Interviewer: A tryptophan sits in a loop at the edge of this site, on a YCII-related domain-containing protein from Acidobacteriaceae. The target reads: MPPTRPRAENIPRNLKPYFIALFRAGERWNQTEGAEDLPAQQLTFLRTQFEAGVYRAAGPITDGGPISAMAIIEADSLEAAKSVAAQDPAVVAARLVVEVHTALLPALDAVRAEY

Our starting nanobody, numbered sequentially like the target, reads: QVQLVESGGGSVQAGGSLRLSCAASGNIRGVLAMGWFRQAPGKEREGVAALIAGGGQTYYADSVKGRFTVSLDNAKNTVYLQMNSLKPEDTALYYCAADARWPALFGLIPSAYDYWGQGTQVTVSA

What holds them together?

Designer: Mostly the binder's CDR3, lying across the target's helix around Pro39 and strand around Pro60. CDR2 reaches that tryptophan, Trp29. All structures and binding effects here come from computer models, not measurements.

Interviewer: In CDR3, Ala104 grazes target Trp29, Pro60, Ile61 and Ser68. Is A104I likely to strengthen binding?

Designer: No, it is probably neutral. The isoleucine finds no stable contact, and binder Trp102 loses target Pro60. The starting design stays.

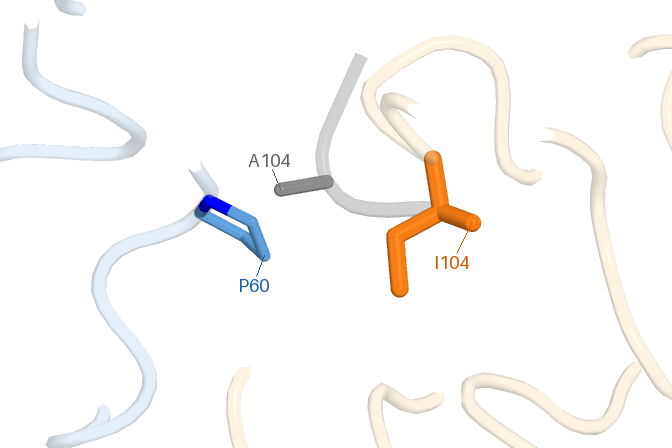
A104I near target Pro60, with the old binder overlaid on the new pose, old side chain gray, new orange and target residues blue. Throughout, dashed lines are the polar contacts of just the one model drawn; the text goes by what most predictions agree on, which may be fewer bonds.

Interviewer: CDR3's Ser111 rests against target Glu36 and hydrogen-bonds to its backbone. How would S111M fare?

Designer: Likely worse. The mutant has no reliable modelled pose. Methionine is longer and lacks the hydroxyl, which may explain it.

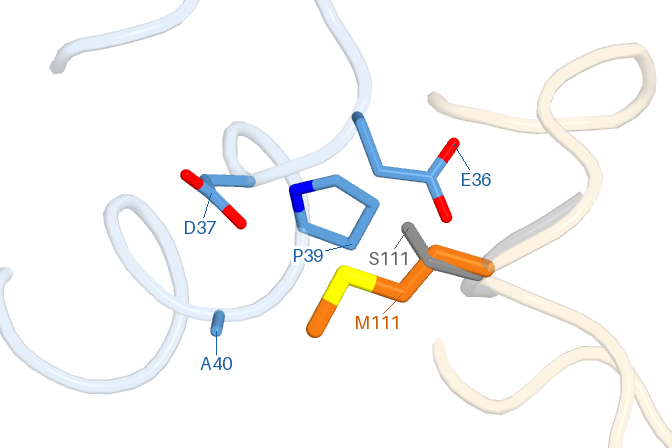
S111M near target Glu36 and Pro39.

Interviewer: CDR2's Ile52 leans on target Thr62. How would I52F change the interaction?

Designer: It likely wouldn't. The ring makes no lasting contact, suggesting that this packing matters little.

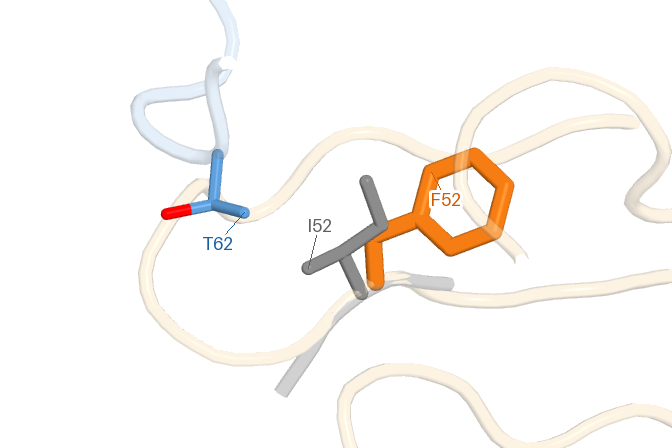
I52F near target Thr62.

Interviewer: Besides Ile52 and Ser111, take CDR3's Phe106, against target Leu38, Pro39, Gln42 and Arg95, and Gly107, without steady contact. Do I52L, F106L, G107F and S111P reduce binding?

Designer: Yes, in the prediction, and no dependable pose emerges. Proline removes the serine's hydroxyl, but any of these swaps could contribute.

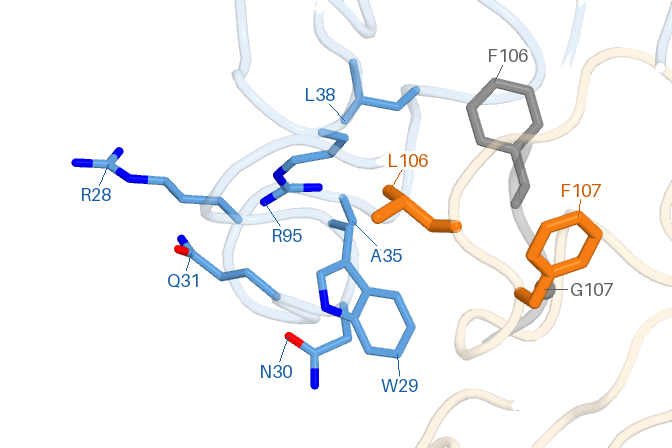
F106L and G107F near target Trp29, Leu38 and Arg95.

Interviewer: Is F106L alone, replacing that ring, likely to strengthen binding?

Designer: No, probably neutral. Leucine keeps target Leu38 and Pro39, and its backbone hydrogen-bonds to Arg95. An aromatic ring seems optional.

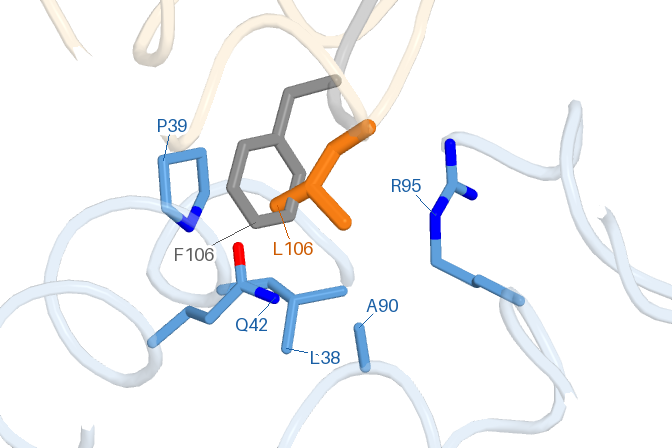
F106L near target Leu38, Pro39 and Arg95.

Interviewer: In CDR3, Ile109 touches target Ala35, Pro39 and Arg95, and Ala112 touches Pro39. How would a mutant with I52V, I109R, S111T and A112Q fare?

Designer: Likely far worse, with no trustworthy pose. Larger polar groups may suit that hydrophobic patch poorly, and arginine might repel target Arg95, but no swap is isolated.

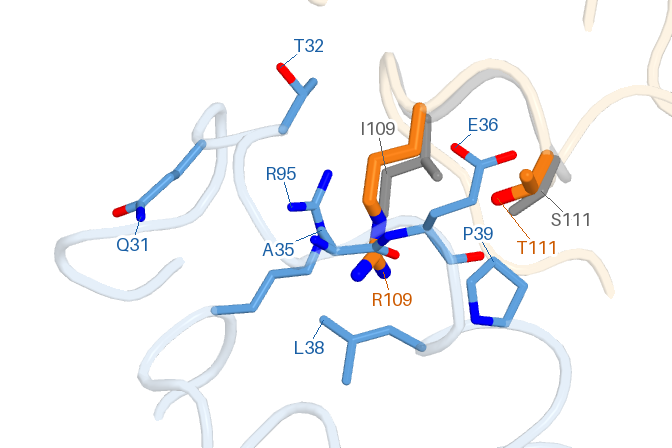
I109R and S111T overlaid on the earlier pose, near target Glu36, Pro39 and Arg95.

Interviewer: CDR2's Tyr59 meets target Trp29, and CDR3's Leu108 brushes Asn30 and Thr32. How would Y59I and L108F, with F106L, change the interaction?

Designer: They likely wouldn't. Ile59 keeps target Trp29, Leu106 reaches Arg95 and Leu96, and Phe108 only skims the surface. These hydrophobic exchanges seem tolerated.

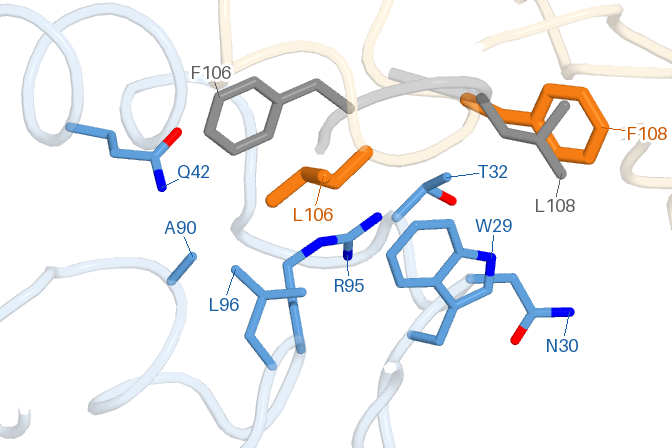
F106L and L108F near target Thr32, Arg95 and Leu96.

Interviewer: CDR2's Gly55 grazes target Thr62. Does G55D reduce binding when joined by A104L, I109S and S111N in CDR3?

Designer: Yes, the predicted loss is large, and the pose is uncertain. Shrinking Ile109 and replacing Ser111 could both loosen the hold on the target's helix, though blame can't be assigned.

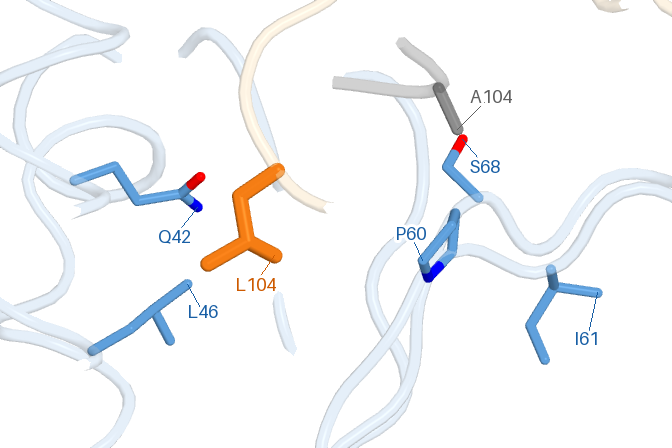
A104L overlaid on the earlier pose, near target Pro60, Ile61 and Ser68.

Interviewer: CDR2's Gln57 skims target Thr62, Gly64 and Gly65, and CDR3's Arg101 skims Leu43. Are Q57N and R101G, with A104V and F106Y, likely to strengthen binding?

Designer: No, probably neutral. Val104 meets target Pro60 and Tyr106 hydrogen-bonds to Gln42, while Asn57 and Gly101 touch little. Gains and losses may cancel. The start remains the best design so far.

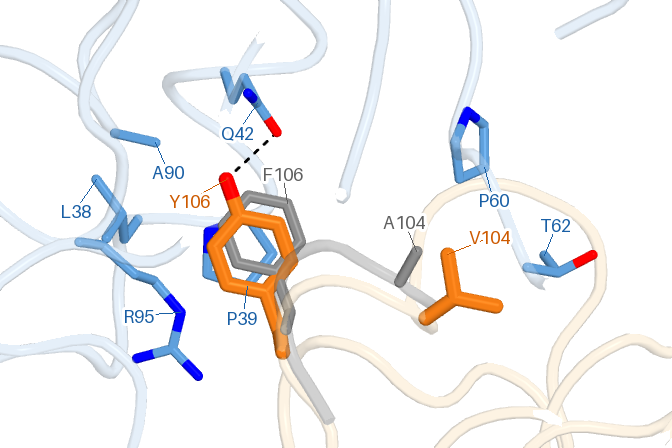
F106Y and A104V near target Gln42 and Pro60.

Interviewer: CDR3's Pro110 only brushes target Glu36. How would P110K fare with F106Y and G107P?

Designer: Likely better, and this becomes the best design so far. Lys110 forms a salt bridge with target Glu36, and Tyr106 keeps the ring's packing while hydrogen-bonding to Gln42. Pro107 may stiffen the loop. They share the credit.

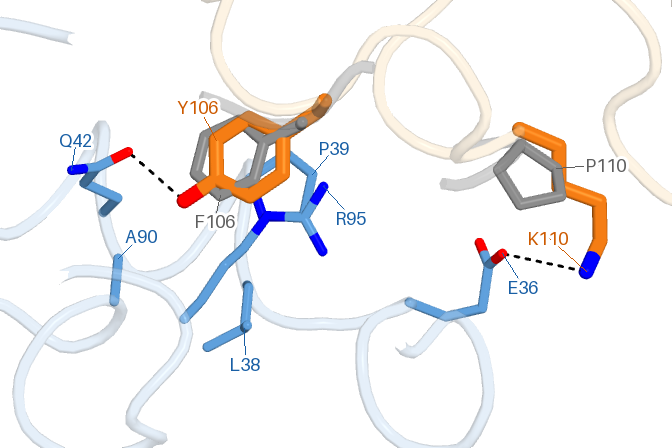
F106Y and P110K near target Glu36 and Gln42.

Interviewer: Now binder Tyr59 grazes target Trp29, and Pro103 grazes Pro60. Binder Leu105 contacts target Trp29, Ser68, Ala69, Arg95 and Leu96. How would Y59R, P103A, L105A and Y106F change the interaction?

Designer: They would be expected to weaken it. Arg59 packs against target Trp29, but Ala105 loses Trp29, Ser68 and Ala69, and Phe106 cannot hydrogen-bond to Gln42. Those losses plausibly dominate, and the swaps are dropped.

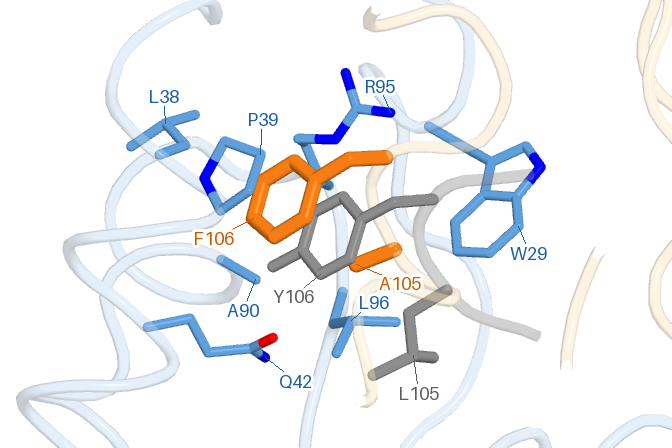
Y106F and L105A near target Trp29, Gln42 and Arg95.

Interviewer: CDR1's Ala33 has no steady contact, Gln57 now rests on target Gly64, and Ala104 still only grazes. Do A33I, Q57V, A104I and K110P reduce binding?

Designer: Yes, by prediction. Ile104 reaches target Pro60, but Val57 makes only glancing contact and Pro110 gives up the Glu36 salt bridge, a plausible cost.

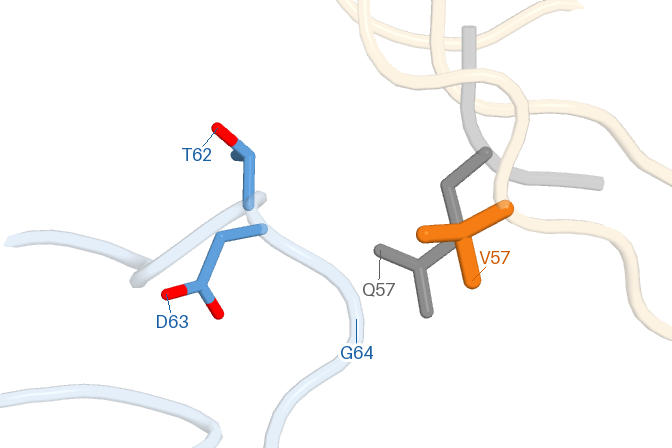
Q57V near target Thr62, Asp63 and Gly64.

Interviewer: Binder Gly54 and Asp114 lack steady contacts, while Gly55 and Pro103 brush target Thr62 and Pro60 respectively. Are G54V, G55S, P103A and D114E likely to strengthen binding?

Designer: Yes, likely, and all carry forward. Ser55 meets target Asp63, while binder Trp102 gains a hydrogen bond to Gln42 and Leu105 reaches Pro60. Ala103 and Glu114 make no stable contact, so CDR3 may simply settle better. No single swap can be credited.

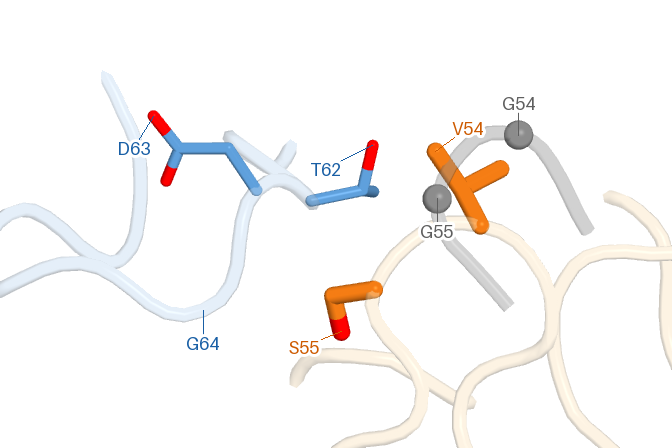
G55S and G54V near target Thr62, Asp63 and Gly64.

Interviewer: Binder Trp102 also lies against target Leu43, Leu46, Gly59 and Pro60. How would W102E, L105G, Y106W and K110P fare against the best design so far?

Designer: Likely far worse. Trp106 preserves the tyrosine's contacts, but Glu102 keeps only target Leu43, Gly105 hardly touches, and the salt bridge disappears. Stripping hydrophobic bulk and adding charge there probably hurts.

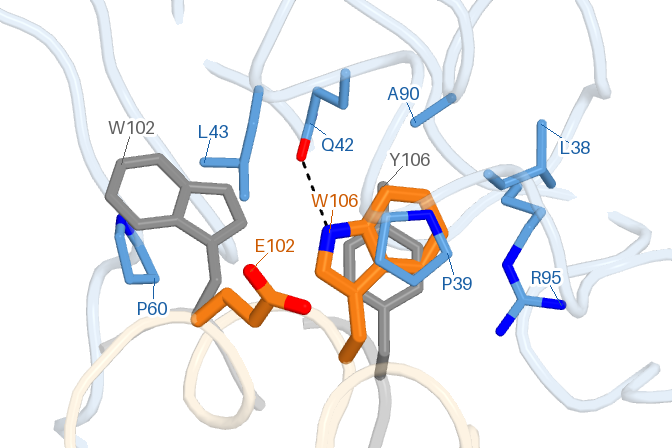
Y106W and W102E near target Gln42, Leu43 and Pro60.

Interviewer: Binder Tyr59 and Pro107 both now lean on target Trp29. How would Y59W, W102V, A104Y and P107V change the interaction?

Designer: They would weaken it greatly in the model, leaving no credible pose. Valine probably cannot fill Trp102's space, although the other swaps may contribute.

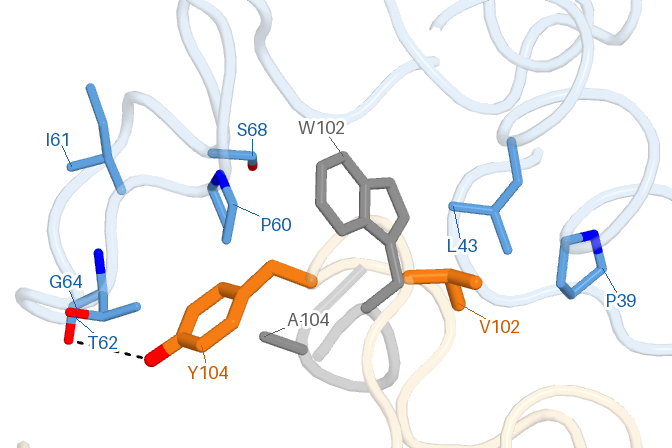
W102V and A104Y near target Leu43, Pro60 and Thr62.

Interviewer: Here Ala104 lightly touches target Trp29, Pro60 and Thr62. Does A104I alone reduce binding?

Designer: No, it is predicted to increase it, giving a new best design so far. Ile104 packs against target Pro60 and Thr62. The same swap is neutral in the starting design, so the intervening changes, perhaps neighboring Ala103, seem to position it.

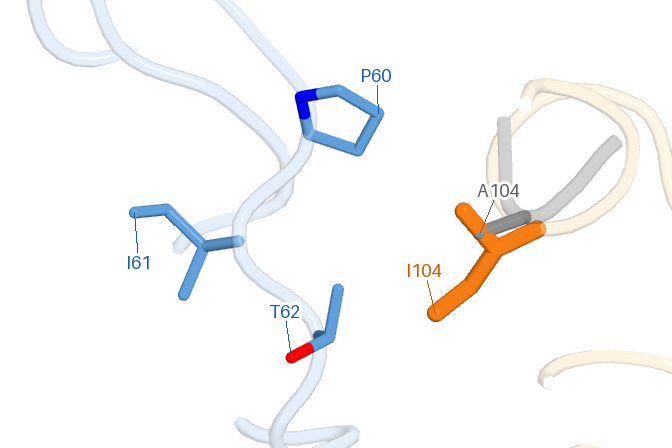
A104I near target Pro60, Ile61 and Thr62.

Interviewer: Ser111 now hydrogen-bonds to both the backbone and side chain of target Glu36. Is S111Y likely to strengthen binding?

Designer: No, it probably weakens it. Tyrosine touches Glu36 without those bonds, and binder Lys110 loses its packing there. The hydroxyl presumably sits too far out.

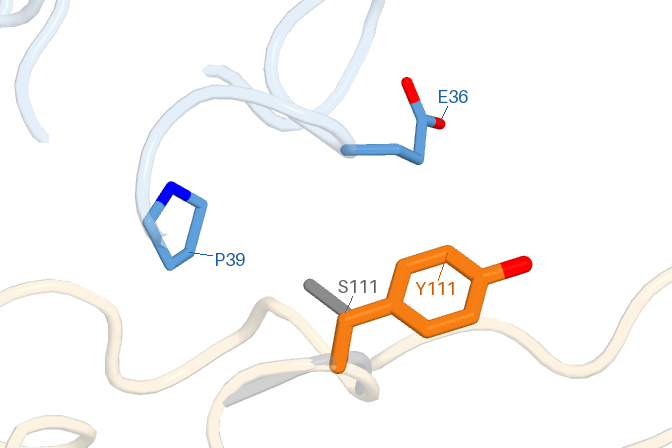
S111Y near target Glu36 and Pro39.

Interviewer: Binder Val54 rests on target Asp63, and Ser55 on Gly64. How would V54H and S55R fare alongside W102F and S111Y?

Designer: Likely far worse. His54 and Arg55 hydrogen-bond to the target's backbone, but Phe102 loses Gln42 and Leu46, and the Glu36 hydrogen bonds and salt bridge vanish. The CDR2 gains apparently cannot compensate.

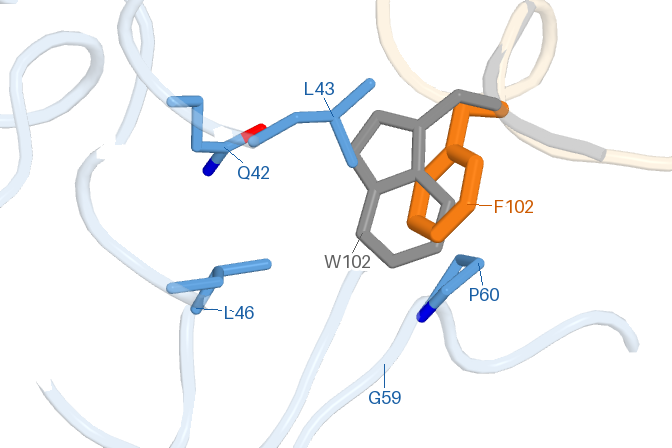
W102F near target Gln42, Leu43, Leu46 and Pro60.

Interviewer: Which design comes out best?

Designer: The one carrying G54V, G55S, P103A, A104I, F106Y, G107P, P110K and D114E. It is predicted to bind far better than the start, with a confidently modelled interface: QVQLVESGGGSVQAGGSLRLSCAASGNIRGVLAMGWFRQAPGKEREGVAALIAVSGQTYYADSVKGRFTVSLDNAKNTVYLQMNSLKPEDTALYYCAADARWAILYPLIKSAYEYWGQGTQVTVSA

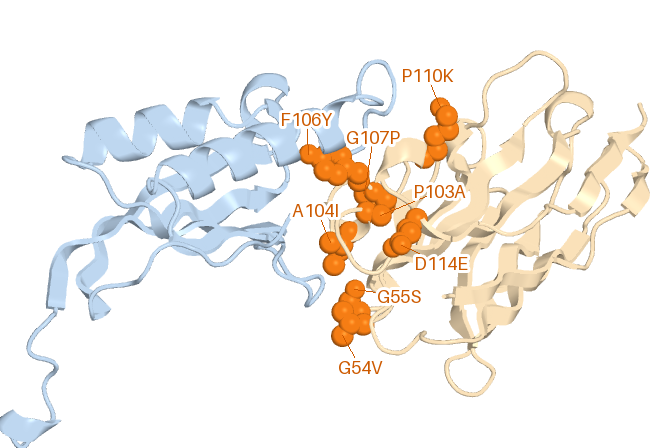
The whole final complex, target pale blue and binder pale orange, with side chains changed from the start as orange spheres.

Interviewer: What does this target want from a binder?

Designer: The predictions favor a largely hydrophobic CDR3 with well-placed polar groups. Trp102 covers target Leu43, Leu46 and Pro60, while Leu105 and, in the right loop context, Ile104 cover the surface around Pro60. Ile109 and Tyr106 flank target Pro39, and both Tyr106 and Trp102 hydrogen-bond to Gln42. Target Glu36 suits a positive charge at binder position 110 and a small serine at 111. CDR2 seems more forgiving.

The clearest thing to avoid is bulk at 111. The predictions also disfavor shrinking 102 or 105, making 109 polar and losing Lys110, though those lessons come only from combined swaps.